# Fitting a nanobody to thioredoxin

Let's begin with an arginine. It sits near the end of a helix on our target, thioredoxin, and all three CDR loops of the starting nanobody reached it. Beyond the helix, the site ran through a loop and onto a strand.

Target sequence: MEISKHIYLATTEGCEACRIMERILKQVQRDNVYTFSIQVRDYKLLPEFIRVDLVLTDFPTLIFLENNVIKYNVTGTMSAKKLQEIIKDLHFN

Starting nanobody: QVKLEESGGGLVQAGGSLRLSCAASERDLSDKLIAWFRQAPGAEREFVAVISWSSGRTYYADSVKGRFTISRDNAKVTVYLQMNNLKREDTAVYFCAVDNLWDRPVISPEGYYWGQGTQVTVSS

Predicted complex (target, then binder):
Amino acid sequence: MEISKHIYLATTEGCEACRIMERILKQVQRDNVYTFSIQVRDYKLLPEFIRVDLVLTDFPTLIFLENNVIKYNVTGTMSAKKLQEIIKDLHFN
Amino acid sequence: QVKLEESGGGLVQAGGSLRLSCAASERDLSDKLIAWFRQAPGAEREFVAVISWSSGRTYYADSVKGRFTISRDNAKVTVYLQMNNLKREDTAVYFCAVDNLWDRPVISPEGYYWGQGTQVTVSS
Repeated sequence: MEISKHIYLATTEGCEACRIMERILKQVQRDNVYTFSIQVRDYKLLPEFIRVDLVLTDFPTLIFLENNVIKYNVTGTMSAKKLQEIIKDLHFN
Repeated sequence: QVKLEESGGGLVQAGGSLRLSCAASERDLSDKLIAWFRQAPGAEREFVAVISWSSGRTYYADSVKGRFTISRDNAKVTVYLQMNNLKREDTAVYFCAVDNLWDRPVISPEGYYWGQGTQVTVSS
């Protein structure tokens, strides 16, 4: 089975907003049973192709990938509702 | 340590039905996914179905969609797999599983703890 859609949550040390966004991401994933992959990573540990394409200066940052192409990214926290809207708009659901 | 106890397997004729049960030992499953996987002889484990304990939302493999229904009973802390219109290719050991790693794909076996399995054999 091959997963084509991925969400990365890029984090950094000591980032409380990152912890908040991680909890929202878990809640949304578990409540909706989405099949895309989710990866919570310190930004220094992101795959190199992501680090080459993005300059990450603000955290947390959500990164939406399909077939290793960045489709969307957004910084900061957001509500569960807003996250679900983004997922729907990107056809990640 | 979550303990999973599958039951309900057996021999059934093609076109028939079975209901599998998975009783969980853990009282609080509020943040868990409970899934069924299956393994035919000589094959790798294959995702069948999953249910979110908290929301009741489900997802099914294409091969079983419309024939199998996953459900839960909160009071009995039990997940069921209702299997209808069974086919010979459904013959396998069926495993109940509870997610352990939330950041793995829900269809991936690596993210789960496993029960012992129950055999389903579909004849002729």

Nothing was tested at the bench: every structure and every effect on binding is a model's prediction. Numbering is sequential along each chain, with no antibody scheme, and our arginine is target R30. Each design mutated the baseline, meaning the best binder up to that point.

## 1. S54F and S55A

S54F with S55A, in CDR2, was annotated as affinity-reducing in the prediction. Both serines had hydrogen-bonded to target D31, S54 to its side chain and S55 to its backbone. No reliable pose emerged, and either missing hydroxyl could have been responsible.

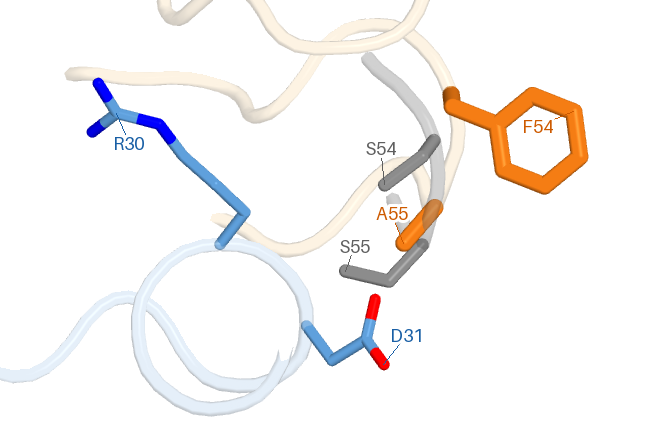
S54F and S55A near target R30 and D31, with old side chains gray, new ones orange and target residues blue. Only one of the repeated predictions is pictured each time, with dashes for its possible hydrogen bonds; the text follows the consensus of the predictions, so the two can differ.

## 2. D31A

As for D31A, in CDR1, the binder ended up with weaker predicted binding. The nanobody's own D31 had formed a salt bridge with target K26, which alanine cannot do. The pose became uncertain, but this lone mutation suggests the charge pair mattered.

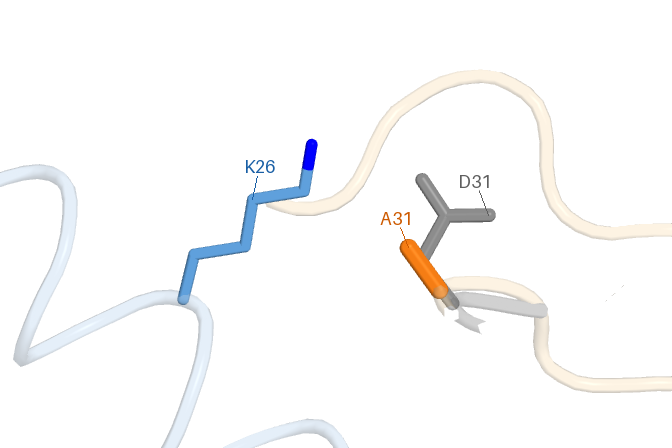
Binder D31A beside target K26.

## 3. S52Y and D99L

S52Y in CDR2 and D99L in CDR3 rendered the binder far less potent in the model. S52 had hydrogen-bonded to the backbone of target R30, while D99 paired with its charge. No pose was trustworthy; tyrosine's bulk and the missing acid are both suspects.

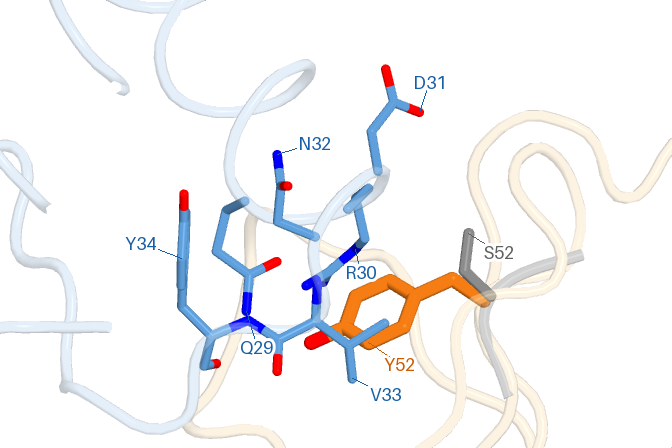
S52Y, laid onto the baseline pose, with target Q29 through Y34.

## 4. L33P and I107V

The predicted consequence of L33P in CDR1 and I107V in CDR3 was greatly weakened binding. L33 had rested against target R30, and I107 against target M1 and I3. The model could not place this variant; proline may have distorted CDR1, though it was not tested alone.

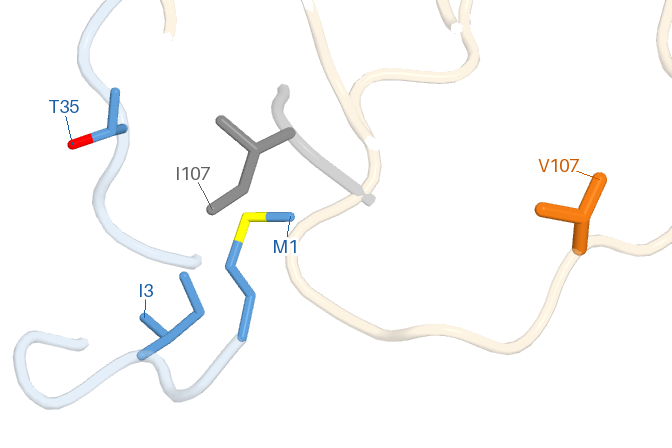
I107V, overlaid on the baseline pose, near target M1, I3 and T35.

## 5. L33I, D99N, W102R and I107R

L33I in CDR1, with D99N, W102R and I107R in CDR3, was predicted to be strongly affinity-reducing. W102 had covered target E22, L25, K26, I38 and V40. No convincing pose remained. Losing an acid and adding arginines plausibly suited a surface bearing K26 and R30 poorly.

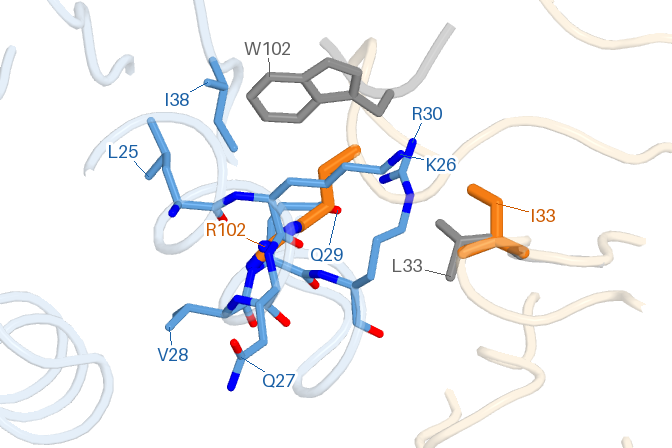
W102R and L33I, overlaid on the baseline pose, with target L25 through R30 and I38.

## 6. S55D

With S55D, in CDR2, the binder ended up binding far worse in the model. The serine had sat against target D31 and bonded to its backbone. An aspartate there would put acid beside acid, so repulsion is a reasonable inference, although no dependable pose confirmed it.

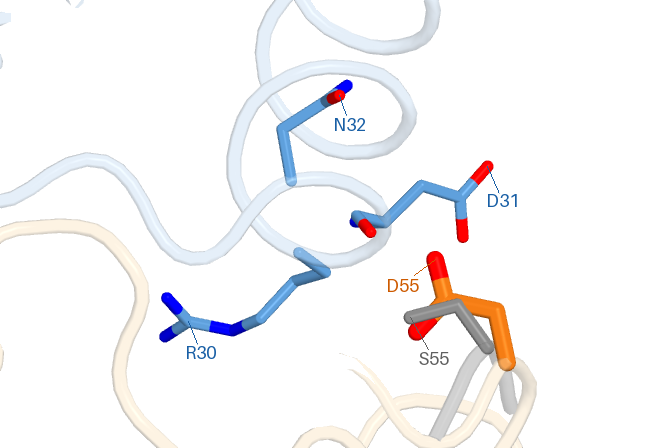
S55D, laid onto the baseline pose, near target R30, D31 and N32.

## 7. L101S and R104Q

L101S and R104Q, in CDR3, made the binder more potent in the prediction, and became the baseline. L101 had only grazed target R30, and serine made no lasting contact. R104 had made none either, while glutamine brushed target I38.

In CDR2, S55 moved its backbone partner from target D31 to R30, and R57 met target V33. These small shifts don't clearly explain the gain.

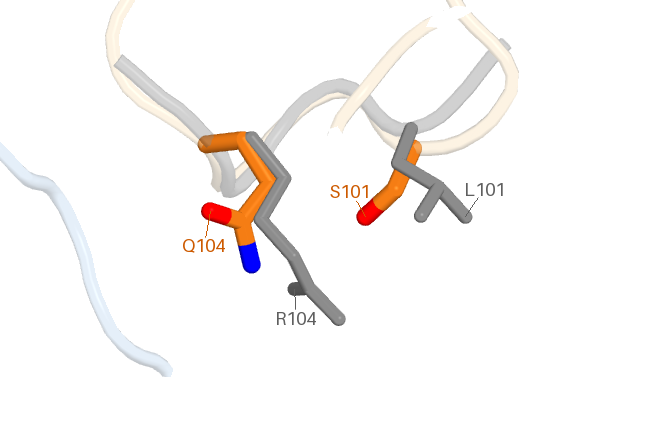
L101S and R104Q, with no target residue close enough to be drawn.

## 8. V50Y and S54R

The computed consequence of V50Y and S54R, in CDR2, was much weaker binding. V50 had lightly touched target V33, and S54 target R30. The pose was unresolved. Both replacements were much larger, and arginine may also have been repelled by R30.

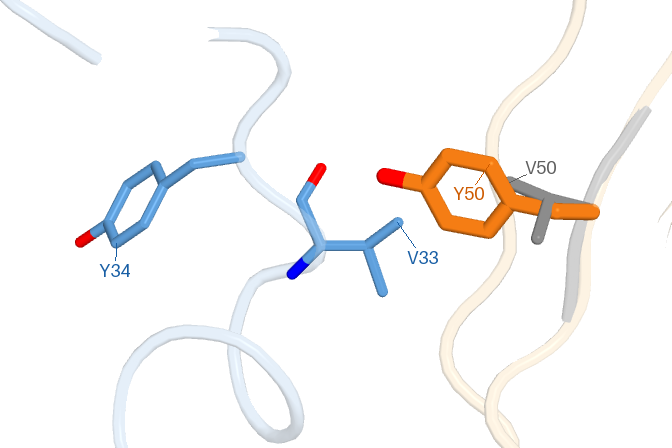
V50Y, overlaid on the baseline pose, beside target V33 and Y34.

## 9. D31E and L33F

D31E with L33F, in CDR1, was annotated as sharply affinity-reducing by the model. Binder D31 had held target K26 by charge and R30 through its backbone, while L33 leaned on R30. No pose was reliable. The charge was conserved, so extra length or bulk may have been at fault.

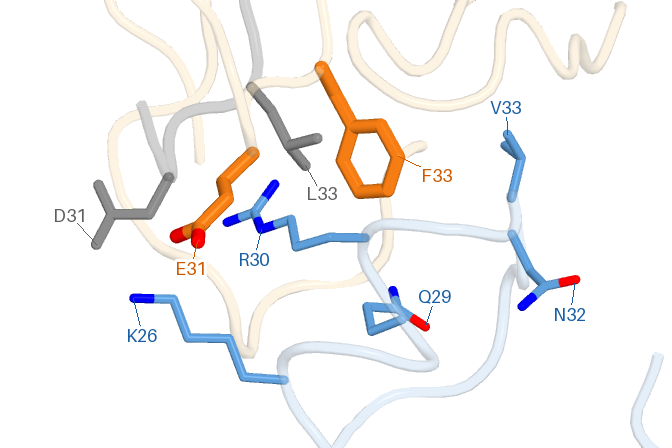
L33F and D31E near target K26, Q29, R30 and V33.

## 10. L33I

As for L33I alone, in CDR1, the binder ended up with better predicted binding, and we carried it forward. Isoleucine lay against target R30 just as leucine had.

Around it, V50 settled on target V33, and S54 and S55 regained their bonds to target D31. Binder D31 and S55 lost their hydrogen bonds to R30, and R57 left V33. Perhaps branching nearer the backbone reseated the loops.

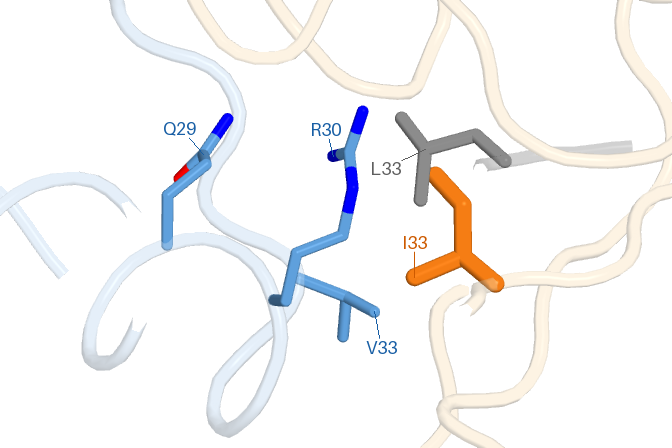
L33I beside target Q29, R30 and V33.

## 11. I33V, S54D, N100L and I107T

I33V, S54D, N100L and I107T, spanning all three CDRs, left the binder far less potent in the model. I33 and N100 had engaged target R30, S54 target D31, and I107 target M1. The pose was uncertain, but S54D would again have set acid against acid, and leucine lacks N100's hydrogen-bonding amide.

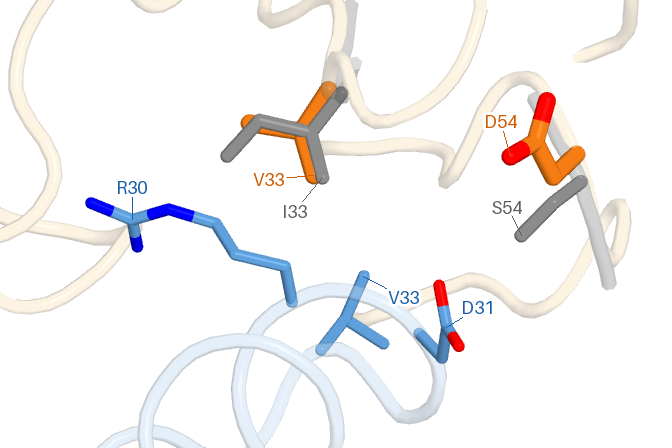
I33V and S54D near target R30, D31 and V33.

## 12. V50M, S55K, S101Y and V106F

The predicted consequence of V50M and S55K in CDR2, with S101Y and V106F in CDR3, was severely weakened binding. V50 and V106 had flanked target V33, and V106 shared a backbone hydrogen bond with target Y34. Every replacement was larger, so crowding is possible, but without a credible pose we cannot locate it.

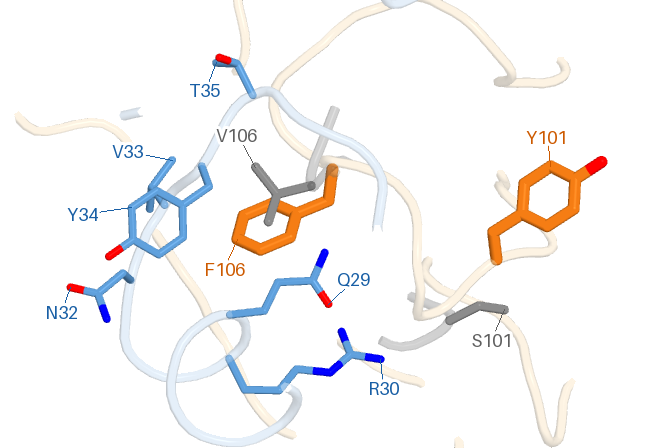
V106F and S101Y with target Q29, R30 and N32 through T35.

## 13. I33D, V50F, S54R and R57K

I33D in CDR1, with V50F, S54R and R57K in CDR2, was computed to be strongly affinity-reducing. These positions had met target R30, V33, D31 and N32, respectively. The model settled on no pose. Lysine was a mild substitution, so the other, more drastic mutations are likelier causes.

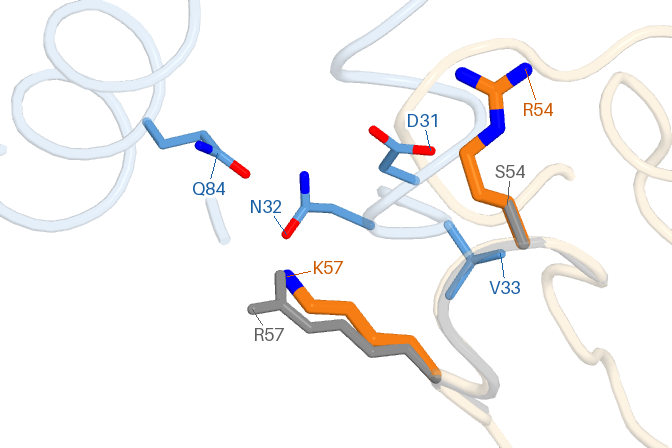
R57K and S54R, overlaid on the baseline pose, near target D31, N32, V33 and Q84.

## 14. P105S and I107V

With P105S and I107V, in CDR3, the binder ended up binding worse in the prediction. Proline had lain across target I3, T35, F36 and S37; serine kept I3 and hydrogen-bonded to the T35 backbone. Valine still touched target M1.

V106 reached T35 but lost its backbone bond to Y34, and N100 let go of R30. The loop seems to have shifted.

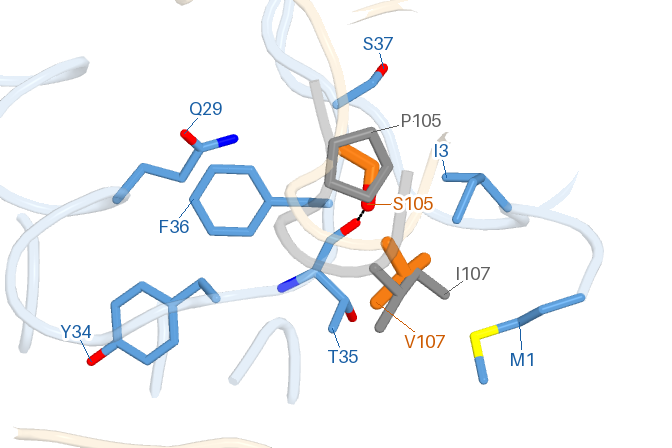
P105S and I107V with target M1, I3 and Y34 through S37.

## 15. S54D, R57Q, V106M and I107Y

S54D and R57Q in CDR2, with V106M and I107Y in CDR3, rendered the binder far less potent by prediction. The originals had contacted target D31, N32, the V33–Y34 stretch and M1, respectively. No pose held up; the acid facing D31 or the larger CDR3 residues might explain it.

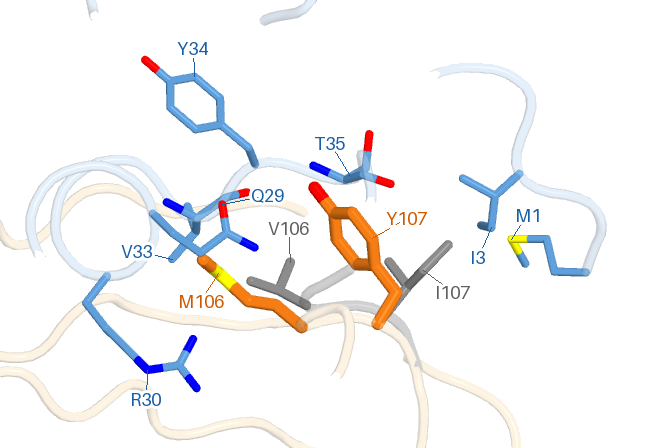
V106M and I107Y, overlaid on the baseline pose, near target M1, I3 and V33 through T35.

## 16. I51G, S52N, Y59H and N100Y

The modelled consequence of I51G, S52N and Y59H in CDR2, with N100Y in CDR3, was greatly weakened binding. S52 and N100 had hydrogen-bonded to target R30, and Y59 had rested on target T35. I51 scarcely met the target, but glycine might have loosened CDR2. With the pose in doubt, the cause stayed open.

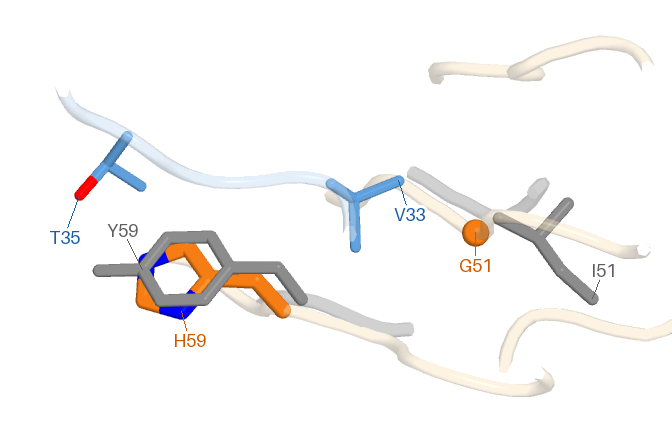
Y59H and I51G, overlaid on the baseline pose, beside target V33 and T35.

## 17. W102I

W102I, in CDR3, was annotated as strongly affinity-reducing in the prediction. Tryptophan had bridged the target's helix and strand, from E22, L25 and K26 to I38 and V40. Isoleucine reached only K26 and R30.

N100 lost R30, and Q104 lost a backbone bond to target Q29. New contacts, including a salt bridge from D103 to target K26, apparently could not compensate in this setting.

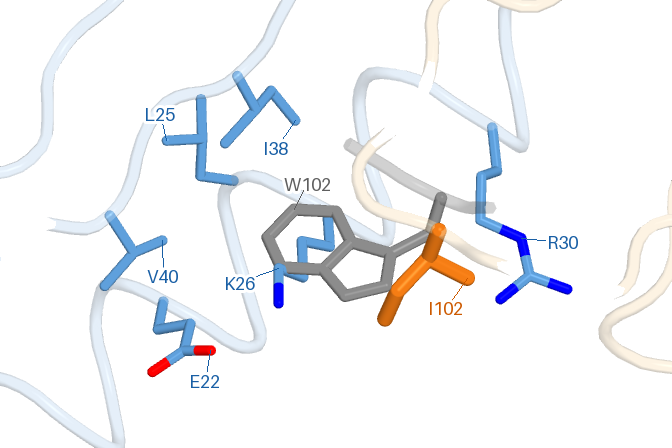
W102I among target E22, L25, K26, R30, I38 and V40.

## 18. R57K, S101F, W102I and P105S

As for R57K in CDR2, with S101F, W102I and P105S in CDR3, the binder ended up with better predicted binding, giving us a new baseline. Lysine kept arginine's hold on target N32. Where S101 had skimmed target R30, phenylalanine lay against both K26 and R30 and bonded to K26 through its backbone. I102's backbone bonded to R30, and S105 to the target T35 backbone.

D99 packed against R30, and D103 paired with K26 despite nearing the like-charged target E22, while S52 and N100 released R30. So W102I, costly alone, worked in company. Perhaps F101 replaced some of tryptophan's packing, but no design isolated it.

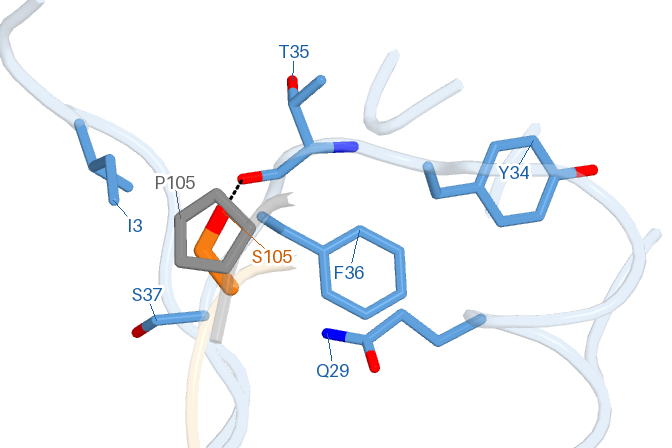
P105S near target I3, Q29 and Y34 through S37.

## 19. V50P and I107M

V50P in CDR2 and I107M in CDR3 made the binder far less potent in the model. V50 had touched target V33, and I107 target M1 and I3. No firm pose emerged. Proline could have disturbed the backbone, or flexible methionine may have fitted less snugly.

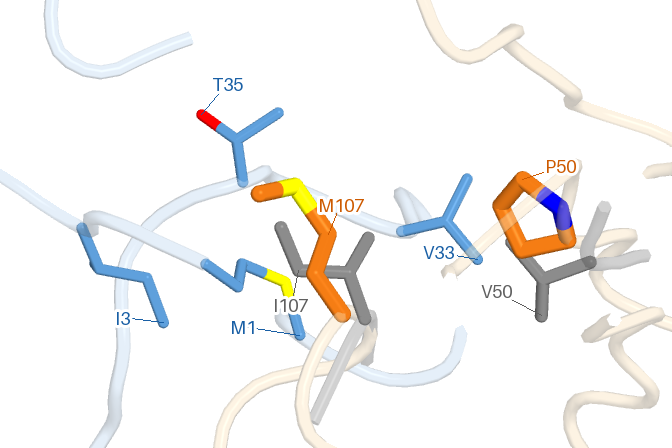
I107M and V50P near target M1, I3, V33 and T35.

## What this target wants

Design 18 was the best overall, predicted to bind far better than the start, with a moderately confident interface. It carried L33I, R57K, L101F, W102I, R104Q and P105S.

Final nanobody: QVKLEESGGGLVQAGGSLRLSCAASERDLSDKIIAWFRQAPGAEREFVAVISWSSGKTYYADSVKGRFTISRDNAKVTVYLQMNNLKREDTAVYFCAVDNFIDQSVISPEGYYWGQGTQVTVSS

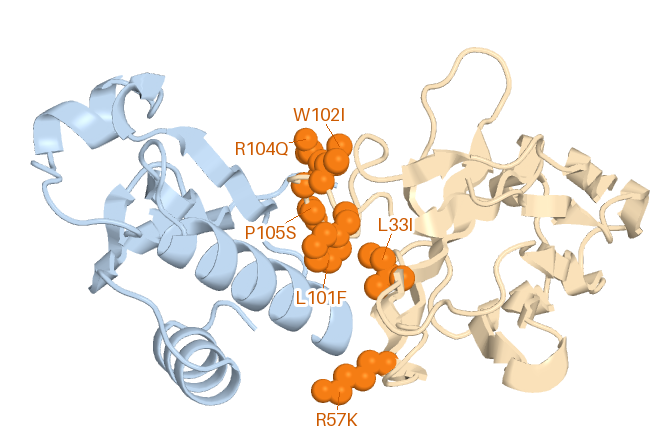
The final complex, with the target pale blue, the binder pale orange and side chains that differ from the start as orange spheres.

The predictions favor meeting target K26 and R30 with both charge and packing. In the final design, D99 paired with R30, D103 paired with K26 and R41, and I33 and F101 lay against the arginine. An aromatic in CDR3 seems useful: removing W102 was tolerated only in a combination that supplied F101.

Along the rest of the site, they favor small hydroxyls at binder positions 54 and 55 for target D31, a long hydrogen-bond donor at 57 for N32, and tyrosine at 59 for T35. Branched hydrophobic residues at 50, 106 and 107 covered target V33, T35, M1 and I3.

They disfavor an acid facing target D31 and removing the binder's own D31. Bulky CDR2 residues, new prolines and extra arginines also fared badly, though only in combinations. Above all, they favor judging CDR3 mutations together, since the same mutation appeared in both a large loss and the best design.